A surface that mixes exposed hydrophobic side chains with charges of both signs poses a chemical problem: a binder must shield the nonpolar groups from water without leaving buried charges unpaired. The phage tail assembly chaperone from Rhodobacter (protein E, or 41 or 14) presented such a site, formed by helices and adjoining loops, to the 121-residue nanobody examined here. All structures and outcomes were computed, and binding was never measured.

Target sequence: MSRRGEGEAAFTFKGADYRLVIDFNALADFEDQIGENAFARLDRSLDVPLTAVEQRAFLWAALRDQHPQIDLRAAGKMVKAGRLAFRAALASFLAEPETGEEEEEEEGAGESGGGK

Starting nanobody: QVQLVESGGGLVQAGGSLRLSCAASGFTVEKYLMHWYRQAPGKEREWVAAIMRGDDDTHYADSVKGRFTISRDNAKNTVYLQMNSLKPEDTAVYYCNVYRQKSEVGLESYWGQGTQVTVSS

Structure prediction before any mutation:
Amino acid sequence: MSRRGEGEAAFTFKGADYRLVIDFNALADFEDQIGENAFARLDRSLDVPLTAVEQRAFLWAALRDQHPQIDLRAAGKMVKAGRLAFRAALASFLAEPETGEEEEEEEGAGESGGGK
Amino acid sequence: QVQLVESGGGLVQAGGSLRLSCAASGFTVEKYLMHWYRQAPGKEREWVAAIMRGDDDTHYADSVKGRFTISRDNAKNTVYLQMNSLKPEDTAVYYCNVYRQKSEVGLESYWGQGTQVTVSS
Repeated sequence: MSRRGEGEAAFTFKGADYRLVIDFNALADFEDQIGENAFARLDRSLDVPLTAVEQRAFLWAALRDQHPQIDLRAAGKMVKAGRLAFRAALASFLAEPETGEEEEEEEGAGESGGGK
Repeated sequence: QVQLVESGGGLVQAGGSLRLSCAASGFTVEKYLMHWYRQAPGKEREWVAAIMRGDDDTHYADSVKGRFTISRDNAKNTVYLQMNSLKPEDTAVYYCNVYRQKSEVGLESYWGQGTQVTVSS
């Protein structure tokens, strides 16, 4: 009973498309690589940024569902290209997107602001 | 403002039960992956349980499986941790936690003040 789209994002590297899937399996694979509970490490990352080893391990773990033949070293080459997609996938795994629909441009009353 | 307020801790004898509450404001708990953590004296904070957004799927640390149950009451915007068969090893401060996307740049972690659970033999 998985929710399609949650924890998923895509990126392009050297002309090919890759799909990330962050779910509890990906977290378990990451834990296996770093020897620490994934949620505890994510909390600490707000103060102590992930190391290069950890970043590639997370990206590798997120690639396994759709790209099981990509190994850690190959994932390491993709870290920079996949960084934003990884963050988007992680955020959508942790929370539903806030739909802060911008109503600022449509207050109706003579608001000032032009959305330029 | 995001706030998390834990309550329900206390002193209980081994084998007893407690139910912790985490009352949330500033966001809808149903839309977020919600967590319980605990920290015992002299130890690092450890993850205890999580409840998935939307579906009530639940996950637990091995040390508490079968004894603890995380749940959610969406009408009260509150998350619970039912703790049964308590052991002295469960003595800790228990914290409620949520991650939220603060902006396009990253995630922010929010914690309550914690509630003390003390299990005596």

Residues were numbered sequentially along each chain, not by an antibody scheme. Each design was made from, and compared with, the best one so far, termed the parent sequence.

## Design 1: D55E, Y99N, V105R

The predicted effect of D55E, Y99N and V105R was much weaker binding. In the parent sequence, Asp55 formed a salt bridge with target Arg3, and Val105 made a backbone hydrogen bond to target Arg87. Binder Tyr99 lay against the target's Asp43 and Leu94 and hydrogen-bonded to its Phe39 backbone. Asparagine probably lacked the reach to do likewise, but the variant could not be placed reliably, and no mutation was isolated.

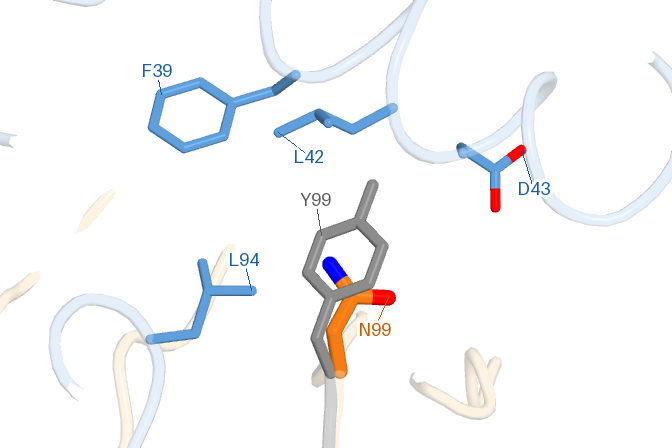
Y99N laid onto the earlier pose, with the old side chain gray, the new one orange, and target Phe39, Leu42, Asp43 and Leu94 blue. These views use one predicted model apiece and draw its polar contacts as dashes; the text follows the consensus of the predictions, so the two can differ.

## Design 2: Q101K, L107V

The Q101K, L107V variant's predicted grip on the target was tighter than before. In CDR3, Lys101 kept glutamine's contact with target Ala91, reached Ala95 and formed a salt bridge with Glu96. Binder Leu107 had rested on target Leu90, whereas valine covered Ala91 and Ala95. The nanobody shifted, moving its Lys31 backbone pairing from target Glu96 to Glu98 and losing that between its Leu33 and target Leu94. Either charge pairing or a closer fit against the alanines may have helped, and both mutations were retained.

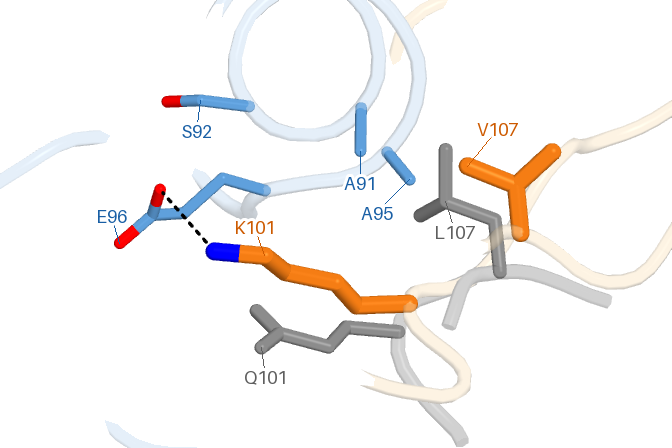
Q101K and L107V beside target Ala91, Ser92, Ala95 and Glu96, with the old binder laid onto the new pose.

## Design 3: K31R, V105T, G106D

With K31R, V105T and G106D on the binder, computed binding went up against the parent sequence. Binder Gly106 had only grazed target Ala91, whereas aspartate formed a salt bridge with Arg87. Arginine at binder position 31 exchanged lysine's salt bridge to target Glu101 for one to Glu103 and hydrogen-bonded to Thr99. Binder Thr105 lay on target Arg87 and Ala88 as valine had, and a shift brought binder Val107 against target Leu94. The added charge pair was a plausible contributor, though not isolated. All three mutations were carried forward.

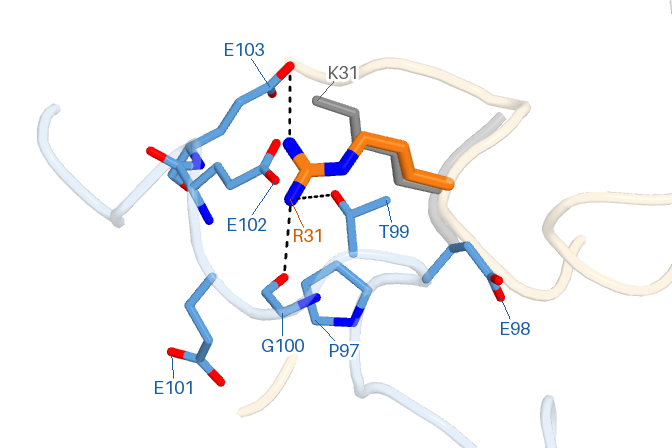
K31R beside the target loop from Pro97 to Glu103.

## Design 4: T105I, S109T

T105I and S109T were predicted to make binding neither stronger nor weaker. Binder Ile105 met target Arg87 and Ala88 just as threonine had, suggesting that the hydroxyl was dispensable. Binder position 109 only brushed the target's tail with either side chain. The parent sequence was kept.

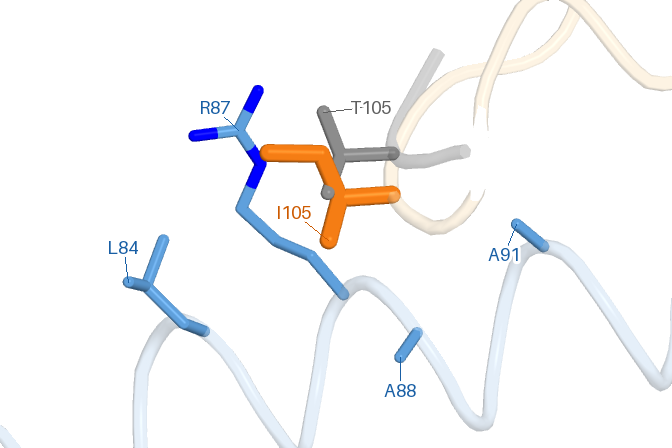
T105I beside target Leu84, Arg87, Ala88 and Ala91.

## Design 5: Y32N, R100Y, K101F

The modelled grip of the Y32N, R100Y, K101F variant was far looser than before, and no dependable complex emerged. Binder Tyr32 had packed against target Pro97, while binder Arg100 scarcely reached target Ala95. Phenylalanine could not preserve the salt bridge from binder Lys101 to target Glu96. Losing that charge or the ring against proline could have accounted for the decline.

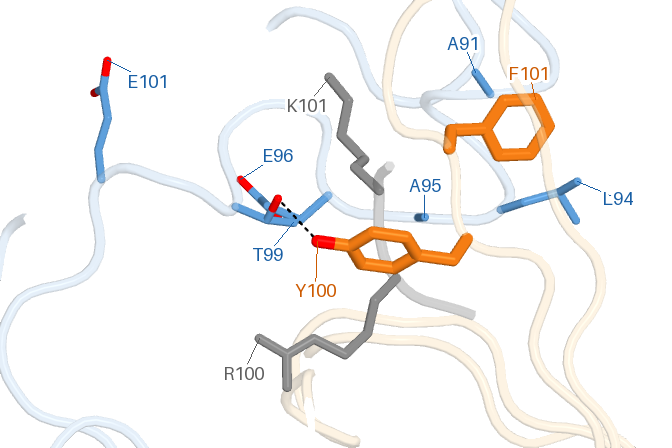
K101F and R100Y near target Ala91, Leu94, Ala95 and Glu96.

## Design 6: K101E, K102S

K101E and K102S sent predicted binding sharply down from the parent sequence, leaving the nanobody's placement uncertain. Binder Lys102 had no persistent partner, but Lys101 had paired with target Glu96. Charge reversal beside an acidic loop was therefore the likelier cause, although removing the neighbouring positive charge may also have mattered.

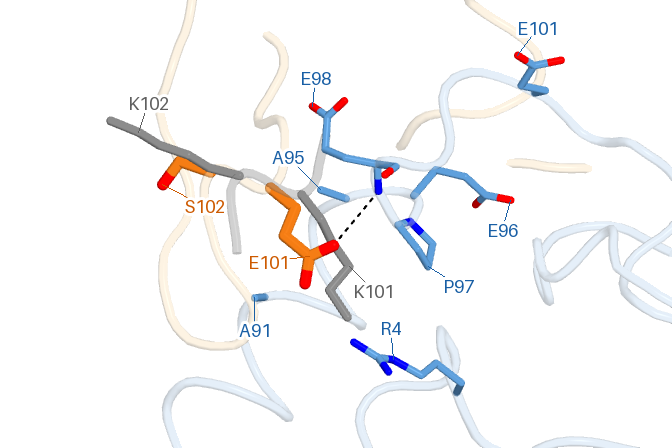
K101E and K102S near target Ala95, Glu96, Glu98 and Glu101.

## Design 7: T105S, V107G, Y110H

The expected effect of T105S, V107G and Y110H was far weaker binding, with no trustworthy bound arrangement. Binder Val107 had covered target Ala91, Leu94 and Ala95. Glycine removed that nonpolar surface and probably made CDR3 more flexible. Serine also trimmed the binder side chain facing target Arg87 and Ala88, while binder Tyr110 had been marginal. The valine was the most plausible loss, but the effects were not separated.

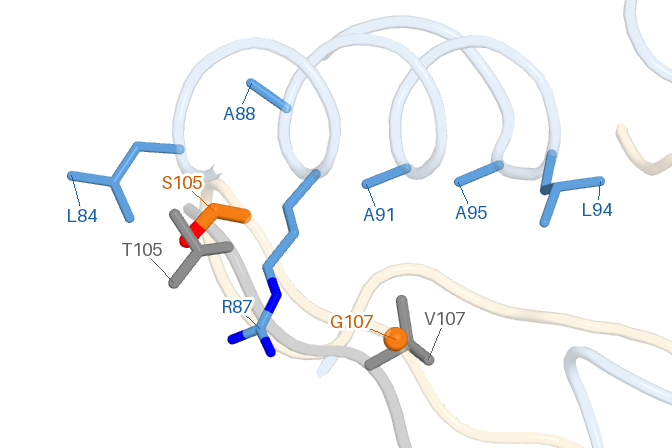
V107G and T105S beside target Arg87, Ala88, Ala91, Leu94 and Ala95.

## Design 8: T28Y, Y99F, V107I

The T28Y, Y99F, V107I variant was predicted to hold the target more loosely. Binder Phe99 touched target Asp43 and Ala95 in addition to Leu94, whereas binder Ile107 lost Leu94 and Tyr28 found no lasting partner. As the nanobody moved, its Arg53 gained a salt bridge to target Glu6, but its Leu33 left target Phe93 and its Arg31 left Pro97. The added bulk or the missing hydroxyl may have disturbed the fit.

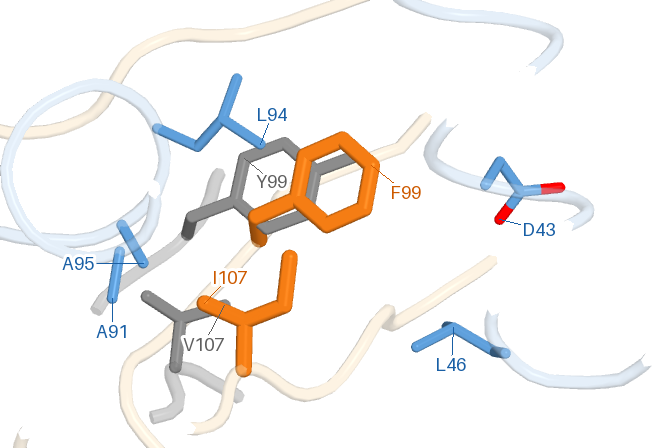
V107I and Y99F beside target Asp43, Leu46, Ala91, Leu94 and Ala95.

## Design 9: M52E

With M52E on the binder, computed binding rose far above that of the parent sequence. In CDR2, methionine had contacted target Gly5 and Phe24, and glutamate kept only Phe24. In the framework, Tyr37 gained packing against target Phe39, as did Trp111 against target Asp43. Glu52 formed no salt bridge, so its own contacts did not explain so large a gain; better seating of the framework was one possibility. The mutation was retained.

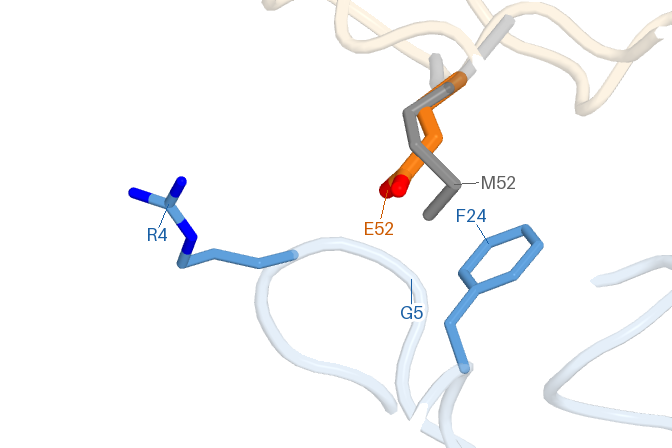
M52E beside target Arg4, Gly5 and Phe24.

## Design 10: R53F, Y110V

The predicted result of R53F and Y110V was weaker binding. Binder Arg53 had hydrogen-bonded to the target backbone at Ser92, Phe93 and Glu96. Phenylalanine preserved the packing against target Gly5 and Glu98, but its ring could not donate those bonds. Since binder position 110 had no stable contact before or after, their loss was the probable cause. A new salt bridge between binder Glu44 and target Arg44 evidently did not compensate.

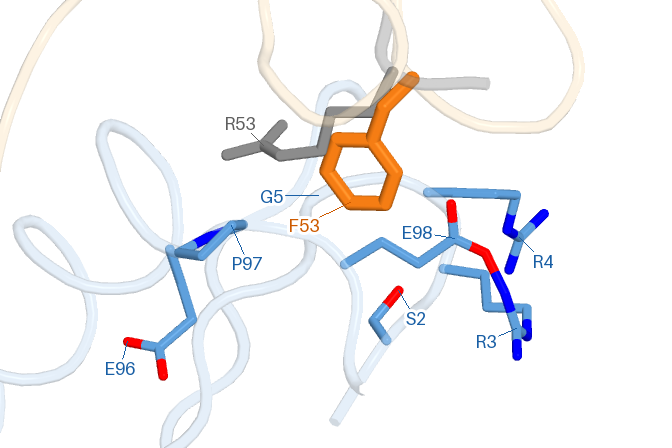
R53F beside target Ser2 to Gly5 and Glu96 to Glu98.

## Design 11: E30R

The E30R variant's modelled grip was no tighter or looser than before. Binder Glu30 had hardly met target Glu98, and arginine formed a salt bridge with it. An exposed ion pair competes with hydration, which may explain why the complementary charge brought no clear benefit. The mutation was not adopted.

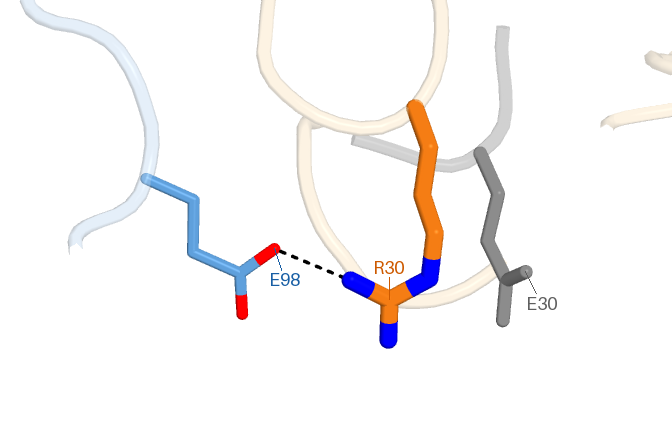
E30R beside target Glu98.

## Design 12: S109G

S109G left predicted binding level with the parent sequence. Neither serine nor glycine engaged the target consistently, although binder Tyr99 lost its contact with target Ala95. The serine side chain appeared to contribute little, and the parent sequence stood.

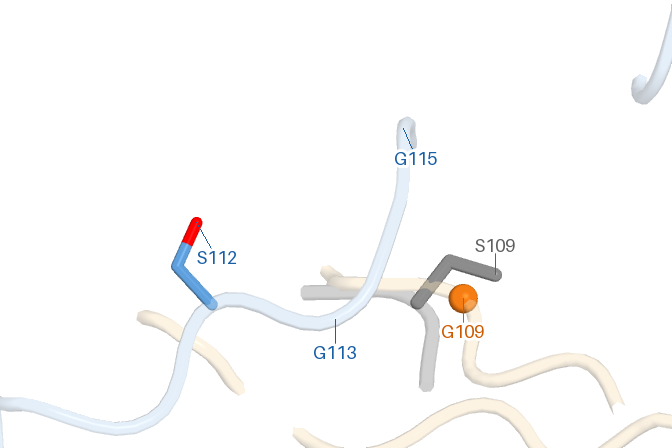
S109G near target Ser112, Gly113 and Gly115.

## Design 13: R31K

The reversion R31K was expected to make binding neither stronger nor weaker. Lysine gave up arginine's packing against target Pro97 and Glu102 but kept the backbone-to-backbone hydrogen bond with Glu98. This suggested that the main chain mattered more than the choice of basic residue, and that the gain in design 3 may have come from CDR3. Arginine remained in the parent sequence.

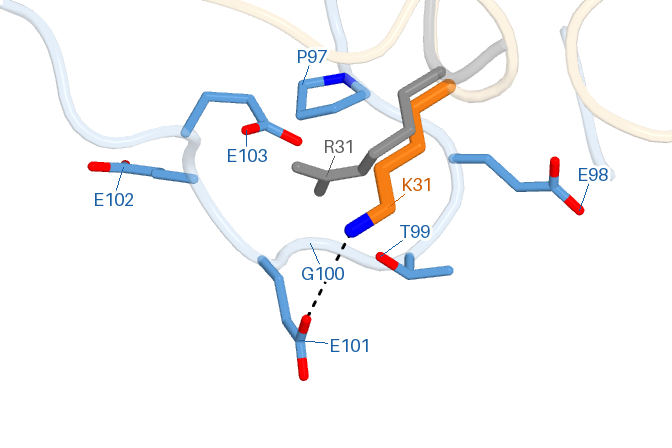
R31K alongside target residues Pro97 to Glu103.

## Design 14: Y110F

The computed hold of the Y110F variant was essentially unchanged. Neither ring maintained contact with the target, so removing the hydroxyl presumably cost nothing at the interface. The mutation was not carried forward.

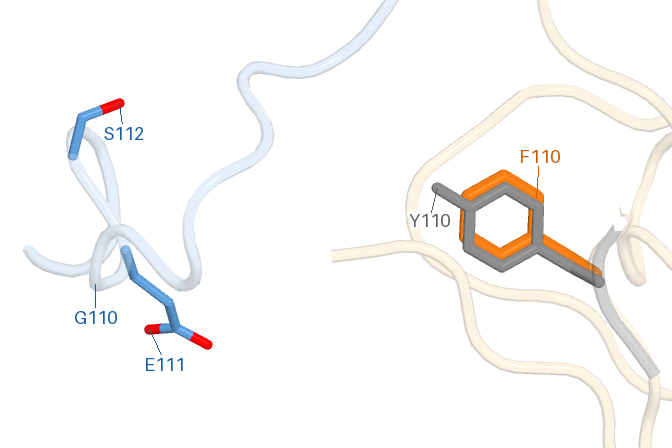
Y110F near target Gly110, Glu111 and Ser112.

## Design 15: E104P

With E104P on the binder, modelled binding stayed flat. Both glutamate and proline merely skimmed target Arg87, Ala88 and Ala91. Binder Lys101 gained a hydrogen bond to target Ser92, and binder Glu44 a salt bridge to target Arg44, without evident benefit. CDR3 seemed to tolerate a constrained backbone here, but the parent sequence was kept.

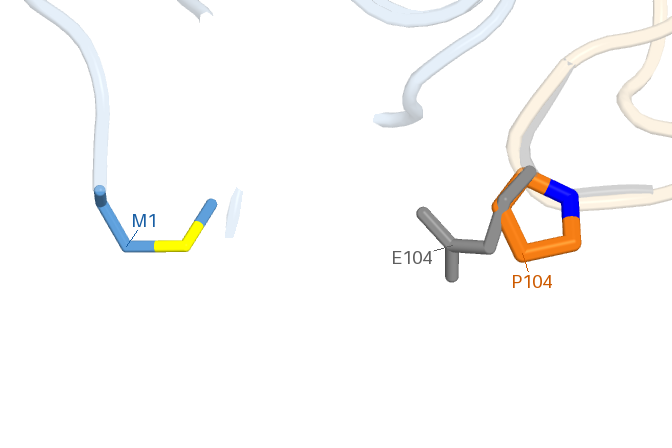
E104P shown with target Met1.

## Design 16: R31N, D106P, S109P

The computed effect of R31N, D106P and S109P was much weaker binding. Binder Asn31 lost arginine's contacts with target Pro97, Glu98 and Glu102, and binder Pro106 forfeited the salt bridge to target Arg87. In the shifted complex, binder Pro109 met target Leu46, but binder Arg53 lost its hold on target Glu96 and Glu98. Both the missing polar contacts and distortion of CDR3 by the prolines could have contributed.

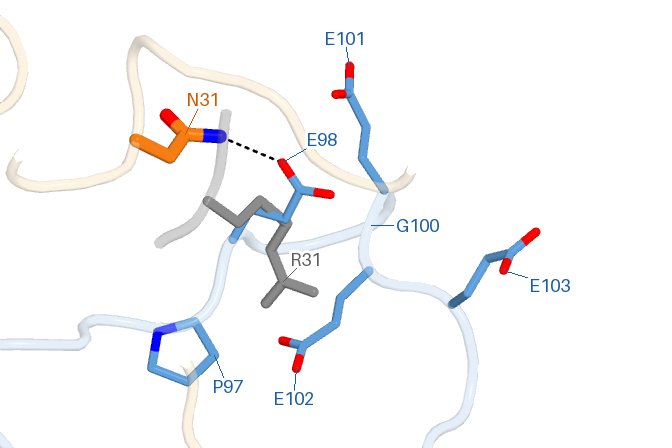
R31N near target Pro97, Glu98 and Gly100 to Glu103.

## The resulting interface

Design 9 was the best overall, with a confidently modelled interface and predicted binding far stronger than at the start. It carried K31R, M52E, Q101K, V105T, G106D and L107V.

Final sequence: QVQLVESGGGLVQAGGSLRLSCAASGFTVERYLMHWYRQAPGKEREWVAAIERGDDDTHYADSVKGRFTISRDNAKNTVYLQMNSLKPEDTAVYYCNVYRKKSETDVESYWGQGTQVTVSS

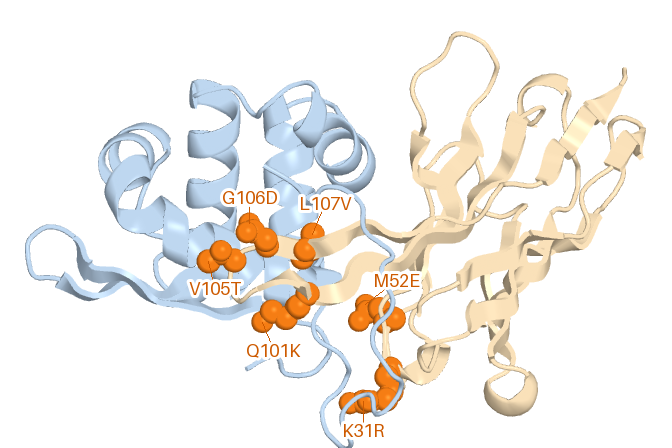
The whole final complex, with the target pale blue, the binder pale orange and side chains that differ from the start as orange spheres.

The predictions favored a nonpolar centre bordered by matched polar groups. Binder Leu33, His35, Tyr37 and Trp47 surrounded target Phe39, and binder Arg45 paired with target Asp43, although none was varied. In CDR2, glutamate at 52 was the only mutation to improve predicted binding on its own, and position 53 appeared to need a hydrogen-bond donor such as arginine. In CDR1, either arginine or lysine served at 31, beside a tyrosine at 32 resting on target Pro97.

In CDR3, the models favored tyrosine at 99 against target Leu94, lysine at 101 opposite Glu96, aspartate at 106 opposite Arg87, and a compact valine at 107 over Ala91 and Ala95. Threonine or isoleucine suited position 105. Because the unfavorable mutations all came in combinations, what to avoid remained an inference: removing the positive charge at binder position 101, losing the donors at 53, shrinking the aromatics at 32 or 99, resizing 107, and placing prolines at 106 and 109.